Target, pyrroloquinoline quinone biosynthesis protein PqqD (residues unprefixed): MKSKVNFDAAYIPSEDLVCREIEGELIIVPLVAGMGDIEDELFTLNETGRAVWAKLDGKKSLKAVTEELSAEYEAPPDEIKRDVIGLAEELLKRKMIVEASKK

Starting antibody Fv (heavy chain H:, light chain L:, each numbered sequentially): VH: QVQLVQSGAEVKKPGASVKVSCKASGYTFTNYYINWMRQAPGQGLEWMGWINPYNGDTTYADKFQGRVTFTLDTSISTAYMELSRLRSDDTAVYYCARRFGVPGIYSISKLIWGQGTLVTVSS VL: DVVMTQSPLSLPVTLGQPASISCRSSQSFTGGGGIYFLHWYLQKPGQSPQLLIYLASILKSGVPDRFSGSGSGTDFTLKISRVEAEDVGVYYCMQLRKLRYTFGQGTKLEIK

Predicted structure:
């Protein structure tokens, strides 16, 4: 069970999903069974979630992603950090992102 | 096991208020929006709004704006819906239902519902 | 708010025969690409509503393949190729858009 992210690690969206933008939200559609499992099978990223998602390129750490978002948005930096970590943890738990550069 | 257990049936007079409770168990309360719906006898479902236990934010459907209030007691994982100035056409079964949501992401496919609370408004 | 209109509101069906339920939205909610925030729920007697079809045409895991959904723009259809006794209940079309829910009136399916 891997519920925590490494703030100093880079993450990248899983290749086992498809994304579609609808009215400013990004719908994540799994291509394989078990992704996004347990209680919810389909998810939407709102504007904030899309902004984080777009920066998950397998090269920037979550720390770097947080720093870029802090420069782009007027929200308090600690709130941005908490929200980035929280979102990344939910995505990792559901296998929608994977840690880059790891085996 | 995920459960939403609602308070028991209520009978009210027109003009009164009712407060329905919804106690959650089996999951992280702050990770799930609590939606409120109702279903009048012989009628379809109506969405009344939601409360986000993460931050206390609320949204009310236009029809209920000004008459409904959602509140929380996070220490006991409980949500409340209070409907004021009751009319006979407010007679319905009232449901709470949870949907996953945290900043940035929410579920669009799954609700888990409470058992419902019958509120009868009789003059 | 968006209005969702279902027809018929009452649908008596002979066991083993097909059934079809229509849903019309007062507004189209496509962001492009033909994907719609339109879902179908079944409320069986004495139970809470359960999801059958999401995004107009995608069958939820575990739902029998005799169920199908279609539609575009503002007009959507749920079909059952062969009605079974367990299919009895009230069928709702529903939209979830920007965290707001809108339900159709419901269609009560009964075996006659």
């Amino acid at each position: 069970m891997k519920s925590k992210v490494n703030f100093d690690a880079a993450y990248i969206p899983s290749e086992d999903l498809v994304c579609r933008e609808i009215e400013g939200e990004l719908i994540i559609v799994p291509l394989v069974a078990g992704m996004g499992d347990i209680e919810d099978e389909l998810f939407t990223l709102n504007e904030t979630g899309r902004a984080v998602w777009a920066k998950l390129d397998g090269k920037k750490s979550l720390k770097a992603v947080t720093e870029e978002l802090s420069a782009e948005y007027e929200a308090p930096p600690d709130e941005i950090k908490r929200d980035v970590i929280g979102l990344a943890e939910e995505l990792l738990k559901r296998k929608m992102i994977v840690e880059a550069s790891k085996k | 096991q995920v459960q939403l257990v609602q308070s028991g049936a209520e009978v009210k007079k027109p003009g009164a208020s009712v407060k329905v409770s919804c106690k959650a168990s089996g999951y992280t309360f702050t990770n799930y929006y609590i939606n409120w719906m109702r279903q009048a006898p012989g009628q379809g479902l109506e969405w009344m709004g939601w409360i986000n236990p993460y931050n206390g934010d609320t949204t009310y459907a236009d029809k209920f704006q000004g008459r409904v209030t959602f509140t929380l007691d996070t220490s006991i994982s409980t949500a409340y819906m209070e409907l004021s100035r009751l009319r006979s056409d407010d007679t319905a079964v009232y449901y709470c239902a949870r949907r996953f949501g945290v900043p940035g992401i929410y579920s669009i496919s799954k609700l888990i519902w409470g058992q419902g609370t019958l509120v009868t408004v009789s003059s | 708010d968006v209005v969702m209109t279902q027809s018929p509101l009452s649908l008596p069906v002979t066991l083993g025969q097909p059934a079809s339920i229509s849903c019309r939205s007062s507004q189209s909610f496509t962001g492009g690409g033909g994907i719609y925030f339109l879902h179908w729920y079944l409320q069986k007697p004495g139970q809470s509503p359960q999801l059958l079809i999401y995004l107009a045409s995608i069958l939820k895991s575990g739902v029998p393949d005799r169920f199908s959904g279609s539609g575009s723009g503002t007009d959507f259809t749920l079909k059952i190729s062969r009605v079974e006794a367990e299919d009895v209940g009230v069928y709702y079309c529903m939209q979830l858009r920007k965290l707001r829910y809108t339900f159709g009136q419901g269609t009560k399916l009964e075996i006659k």

All structures and binding effects described here were computed, and none was measured.

## Round 1: L:I35T + L:F37K

The L:I35T + L:F37K mutant was predicted to be strongly affinity-reducing, so the starting design remained the reference. In CDR-L1, L:I35 had rested against R20 and I22, and L:F37 against I22 and I27. The variant could not be placed reliably on the target. Putting a charged lysine against hydrophobic isoleucines was a plausible cause, although the substitutions were not tested separately.

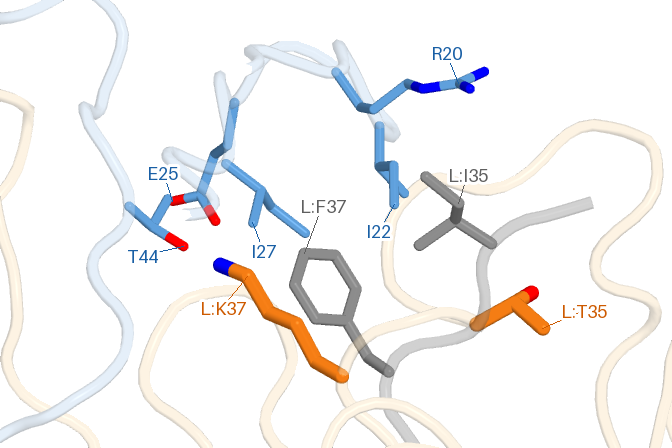
L:I35T + L:F37K overlaid on the reference pose near R20, I22 and I27, with old side chains gray, new ones orange and target residues blue. Throughout, dashed lines are the polar contacts of just the one model drawn; the discussion ignores those that don't recur across predictions.

## Round 2: H:I105M

Under H:I105M, modelled binding was better, and this variant became the reference. The CDR-H3 isoleucine had sat against F43, L45 and L87, a hydrophobic patch between strand and helix. Methionine kept those partners and also reached E90 and L91. Its longer, flexible, unbranched side chain probably filled the space more completely.

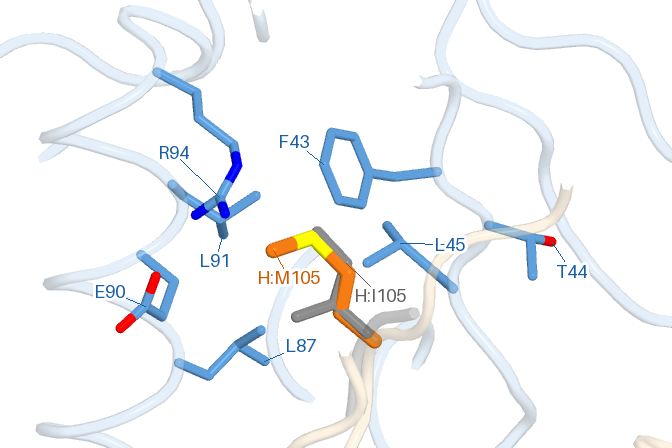
H:I105M among F43, L45, L87, E90 and L91.

## Round 3: L:I35N

With L:I35N, affinity was expected to stay about level, and the substitution was not kept. Asparagine lay against E25 instead of R20 and I22, while L:F37 lost contact with I22. The position apparently tolerated a polar residue, which pointed toward L:F37K as the larger problem in round 1.

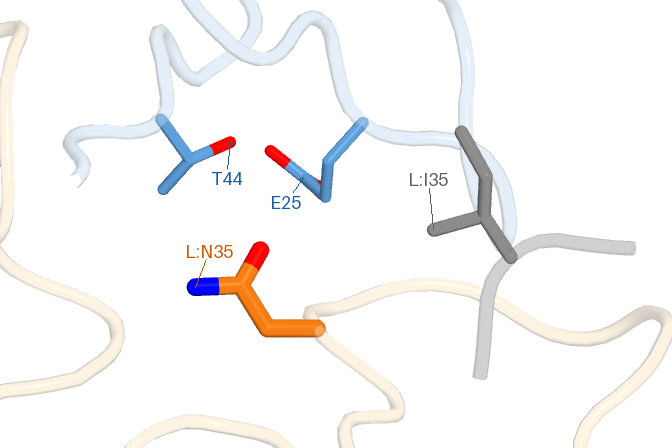
L:I35N near E25 and T44, with the old binder overlaid on the new pose.

## Round 4: H:K110R

In the H:K110R variant, predicted binding was about as strong as in the reference, which was retained. Arginine preserved the lysine's contact with E41 and added I38, and L:I35 picked up I27. Either positive side chain seemed to suit this acidic target loop, and the extra contacts brought no evident benefit.

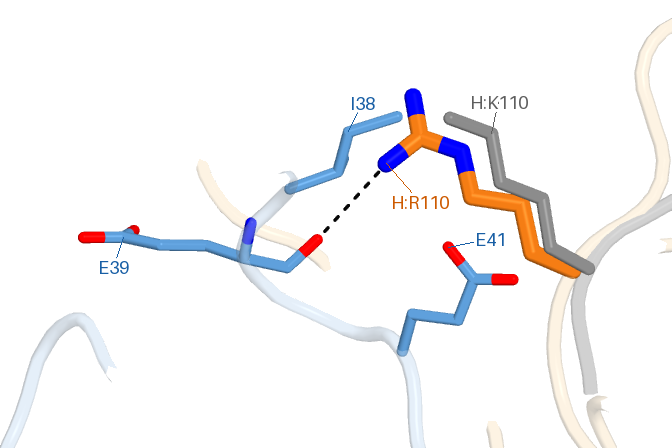
H:K110R beside I38, E39 and E41.

## Round 5: H:M105W

The computed affinity of H:M105W appeared far lower than that of the reference, so methionine stayed. No dependable bound structure emerged. The rigid indole was probably too bulky for the space that methionine occupied among F43, L45, L87 and L91.

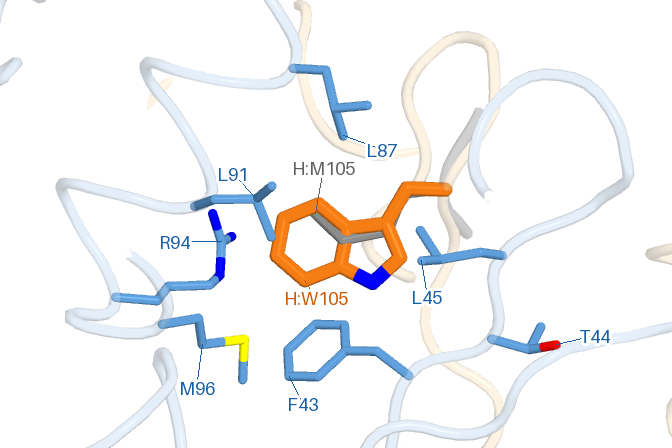
H:M105W with F43, L45, L87, L91 and M96.

## Round 6: H:Y54G + H:Y106Q

The model estimated that H:Y54G + H:Y106Q left binding about unchanged, and the reference stood. Glycine gave up the CDR-H2 tyrosine's hydrogen bonds to R82 and D83. Glutamine lost the hydrogen bond to E25 and the packing against E25 and T44, but retained the backbone bond with T44. Either both rings were dispensable, or a new hydrogen bond from H:Y32 to R94 compensated.

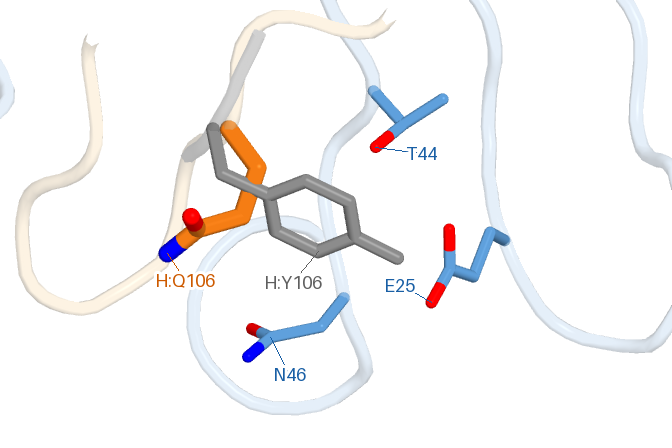
H:Y106Q next to E25, T44 and N46.

## Round 7: L:G31E + L:I35V

The prediction classed L:G31E + L:I35V as roughly affinity-neutral, and neither was carried forward. L:G31 had only grazed I22, while L:I35 had leaned on R20 and I22. Both replacements merely brushed E23, suggesting again that this stretch of CDR-L1 contributed little.

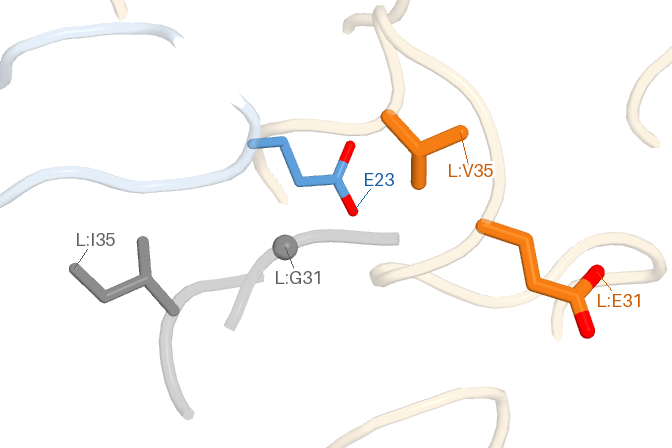
L:G31E + L:I35V near E23, with the old binder overlaid on the new pose.

## Round 8: H:G104N + L:G31N

Under H:G104N + L:G31N, predicted binding was worse, so both glycines stayed. H:N104 kept the backbone bond with N46, hydrogen-bonded to T48 and met G49 and L87. L:N31 made firmer contact with I22, and the H:P103 backbone gained a bond to N46. These gains did not explain the decline. One possibility was that CDR-H3 needed glycine's backbone freedom at H:104.

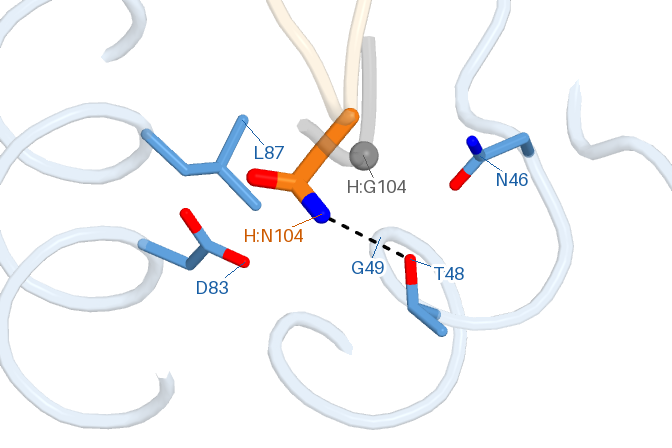
H:G104N among N46, T48, G49 and L87.

## Round 9: H:Y54D + H:F100N

With H:Y54D + H:F100N, affinity was expected to fall sharply, and the pair was dropped. H:F100 had covered F43, E90 and R94, whereas asparagine hydrogen-bonded to D40. H:D54 lost the bonds to R82 and D83. H:Y106 also lost its side-chain contacts with E25 and T44, although H:V102 gained L87.

Since removing H:Y54 had been tolerated in round 6, losing the phenylalanine ring was the likelier cause. Repulsion between the new aspartate and D83 could also have contributed.

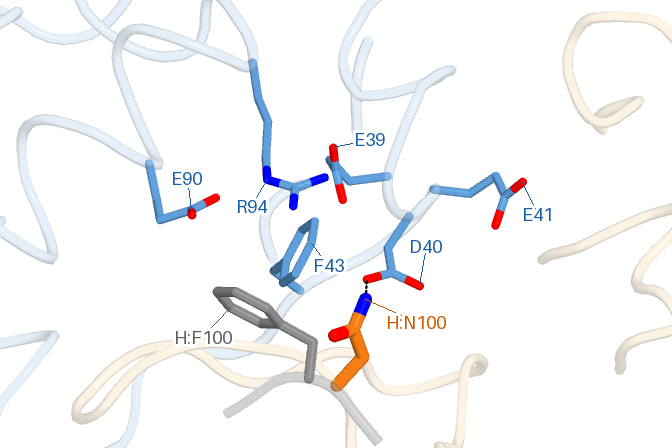
H:F100N with D40, F43, E90 and R94.

## Round 10: H:I108V + L:G32S

In the H:I108V + L:G32S variant, modelled binding was stronger than in the reference, and both substitutions were carried forward. Valine kept the backbone bond and packing with L42, trading I27 and T44 for F43. Serine hydrogen-bonded to R20 through backbone and side chain, where glycine had only skimmed R20 and I22.

Nearby, L:L55 gained I27, L:F37 gained E23, and the H:Y106 side chain moved from E25 and T44 to N46. The smaller valine may have let the loops settle differently, but neither substitution could be credited alone.

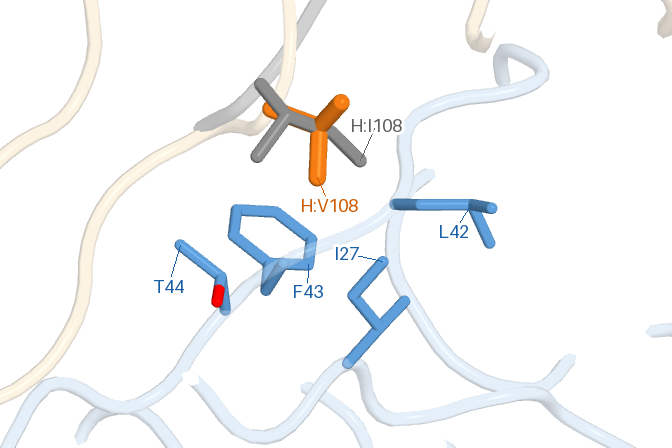
H:I108V beside I27, L42, F43 and T44.

## Round 11: H:K110H + L:S32I

The affinity computed for H:K110H + L:S32I looked far lower than the reference's, so neither was kept. Histidine still touched E41 but, being mostly neutral, probably complemented the acidic loop less well than lysine or arginine. Isoleucine replaced serine's hydrogen bonds to R20 with glancing contacts, and both L:T30 and L:F37 lost hold of E23. New contacts from H:Y106 to T44 and H:S107 to F43 evidently did not compensate. Lost charge, a disturbed CDR-L1, or both could have been responsible.

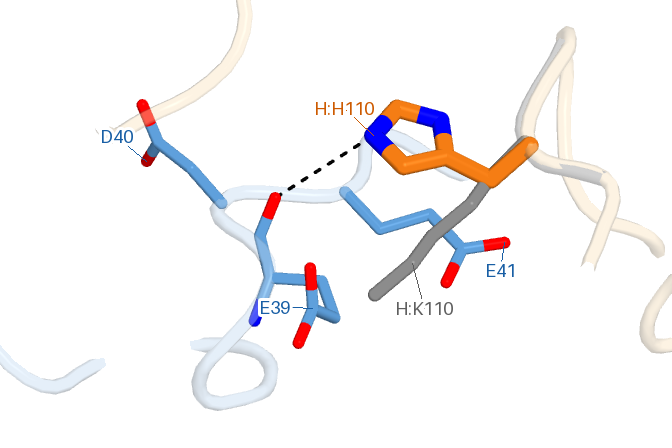
H:K110H near E39, D40 and E41.

## Round 12: H:N52Y + H:S109N

The model estimated that H:N52Y + H:S109N boosted binding, making this the new reference. Neither residue at H:52 engaged the target consistently, and nor had H:S109 in the previous reference. H:N109 hydrogen-bonded to the backbones of D40 and L42 and nestled against E41 and L42. H:Y106 returned from N46 to E25 and T44, while L:S32 lost its bonds to R20, which therefore seemed inessential.

An amide reaching the target loop's backbone was the most direct explanation, though an indirect effect of H:N52Y remained possible.

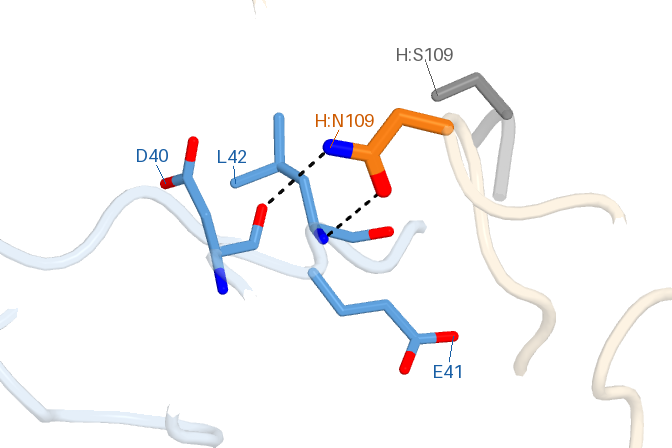
H:S109N alongside D40, E41 and L42.

## Round 13: H:V102A + H:Y106G

The H:V102A + H:Y106G mutant was computed to be affinity-reducing and was set aside. Valine had contacted L87 and E90 on the helix, while alanine scarcely reached E90. Glycine retained backbone bonding to T44 but lost the tyrosine's side-chain contacts. H:M105 also lost E90 and H:S107 lost F43, though L:F37 gained T44. Given that glutamine had been tolerated at H:106, reduced helix coverage or a floppier loop seemed likelier causes than the missing ring.

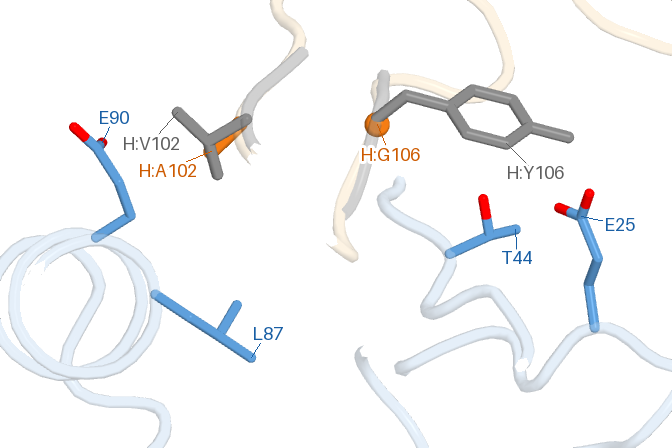
H:V102A + H:Y106G with E25, T44, L87 and E90.

## Round 14: H:P103H + H:M105W

Under H:P103H + H:M105W, predicted binding was far worse, and the reference held. Proline had rested on D83; histidine hydrogen-bonded to it and reached G86 and L87. Tryptophan added I28, T44 and M96 to methionine's partners. Meanwhile, H:Y54 lost its bond to D83, and H:Y106 left E25 for N46. Despite the wider contacts, the bulk may have strained the fit. That agreed with round 5, although losing proline's rigidity could also have mattered.

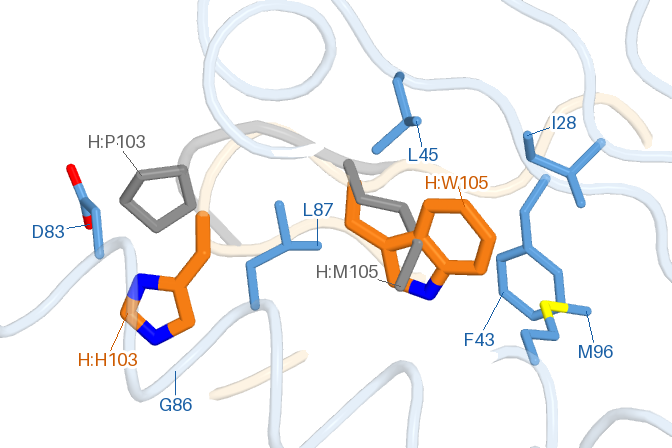
H:P103H + H:M105W among I28, F43, L45, D83, L87 and M96.

## Round 15: H:S107Y + L:G31R

With H:S107Y + L:G31R, affinity was expected to drop steeply, and the pair was discarded. H:S107 had hydrogen-bonded to E41 and fitted against E41 and F43, while L:G31 had hardly met I22. The variant's placement was too uncertain to assign contacts. Tyrosine plausibly crowded the snug serine site, but a cost from arginine could not be excluded.

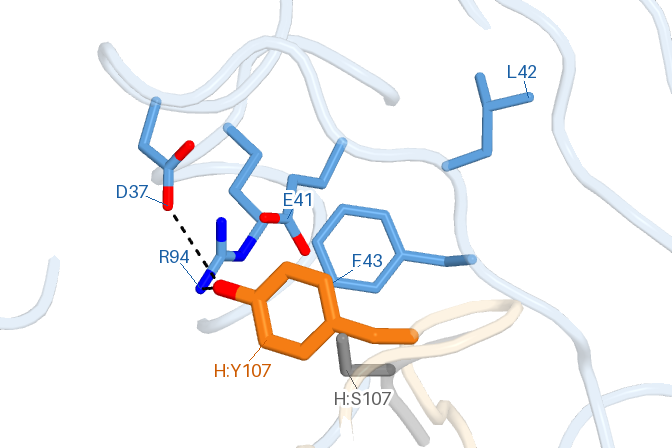
H:S107Y near D37, E41, F43 and R94.

## Round 16: H:T28W + L:R97K

In the H:T28W + L:R97K variant, modelled binding was about as strong as in the reference, which stayed in place. Threonine in CDR-H1 had only brushed K2, and tryptophan found no lasting partner. In CDR-L3, lysine preserved arginine's salt bridge with E23, suggesting that either positive residue would serve.

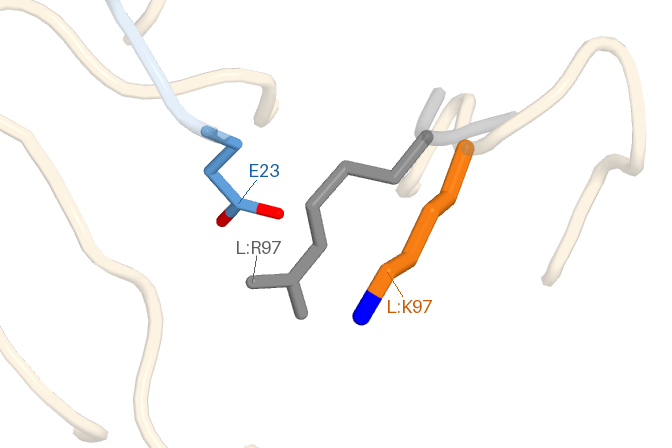
L:R97K opposite E23.

## Round 17: L:L55W

The predicted affinity of L:L55W came out far below the reference's, so leucine was retained. This CDR-L2 residue had touched I27, and tryptophan reached L42 as well. However, H:V108 lost both its backbone bond and its packing with L42. H:Y54 also lost its bond to D83, while L:S32 regained one to R20. The large ring seemingly pried CDR-H3 away from L42.

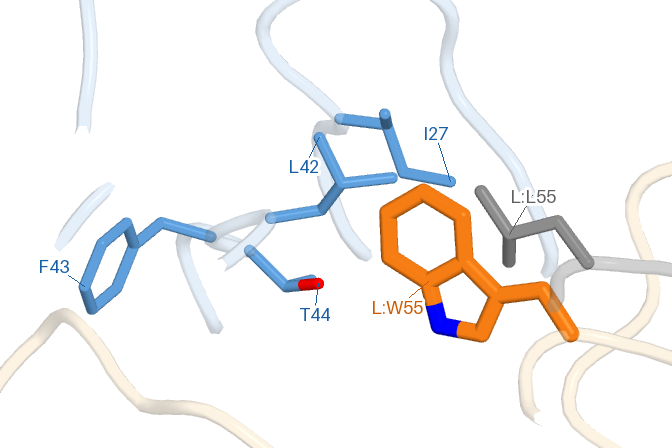
L:L55W beside I27, L42, F43 and T44.

## Round 18: H:Y106F + H:S107P

The model estimated that H:Y106F + H:S107P greatly diminished binding, and neither was adopted. It produced no trustworthy complex. Phenylalanine lacked the hydroxyl for bonding to E25, but that bond had seemed expendable in rounds 6 and 10. Proline was the stronger suspect: it could not reproduce serine's bond to E41, and it might have distorted the backbone between H:106 and H:108, which had paired with T44 and L42.

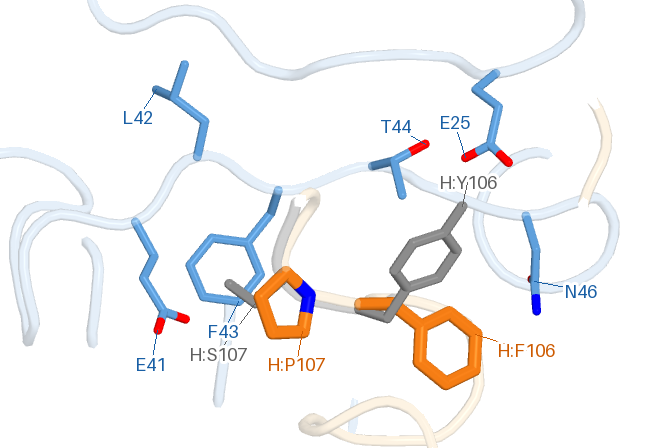
H:Y106F + H:S107P with E25, E41, L42, F43 and T44.

## The best design and what the predictions favored

The round 12 variant ranked highest, with predicted binding far better than the start and a confidently modelled interface. It carried H:N52Y + H:I105M + H:I108V + H:S109N + L:G32S.

Final sequence: VH: QVQLVQSGAEVKKPGASVKVSCKASGYTFTNYYINWMRQAPGQGLEWMGWIYPYNGDTTYADKFQGRVTFTLDTSISTAYMELSRLRSDDTAVYYCARRFGVPGMYSVNKLIWGQGTLVTVSS VL: DVVMTQSPLSLPVTLGQPASISCRSSQSFTGSGGIYFLHWYLQKPGQSPQLLIYLASILKSGVPDRFSGSGSGTDFTLKISRVEAEDVGVYYCMQLRKLRYTFGQGTKLEIK

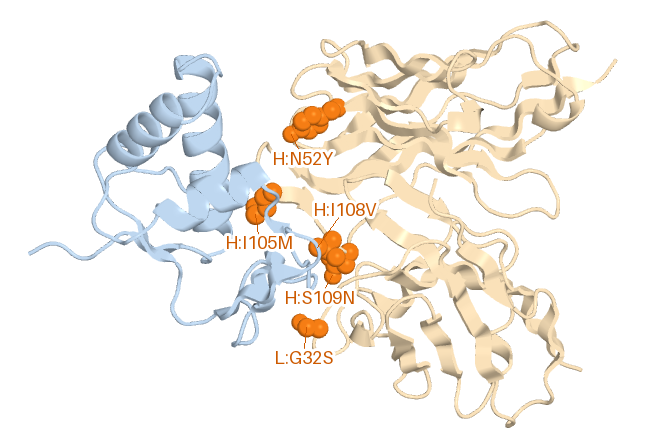
The final complex, with the target pale blue, the binder pale orange and side chains that differ from the start as orange spheres.

The predictions favored a CDR-H3 whose backbone paired with N46, T44 and L42 through H:G104, H:Y106 and H:V108. The clearest side-chain preference was flexible, hydrophobic methionine at H:105, against F43, L45, L87 and L91. Paired substitutions suggested, less firmly, an aromatic ring at H:100, valine at H:102 and H:108, glycine at H:104, small serine at H:107 and asparagine at H:109.

Around that core, the favored design placed hydrophobic L:F37 and L:L55 over I27, small polar serine at L:32, and positive charges at H:110 and L:97 facing E39 and E23. L:35 accepted varied side chains, and H:106 tolerated glutamine.

The predictions argued against tryptophan at H:105 or L:55, and probably against charge at L:37 and bulk or proline at H:107. Larger side chains often added contacts while lowering predicted affinity, so preserving the fit and backbone pairing of CDR-H3 was the better guide.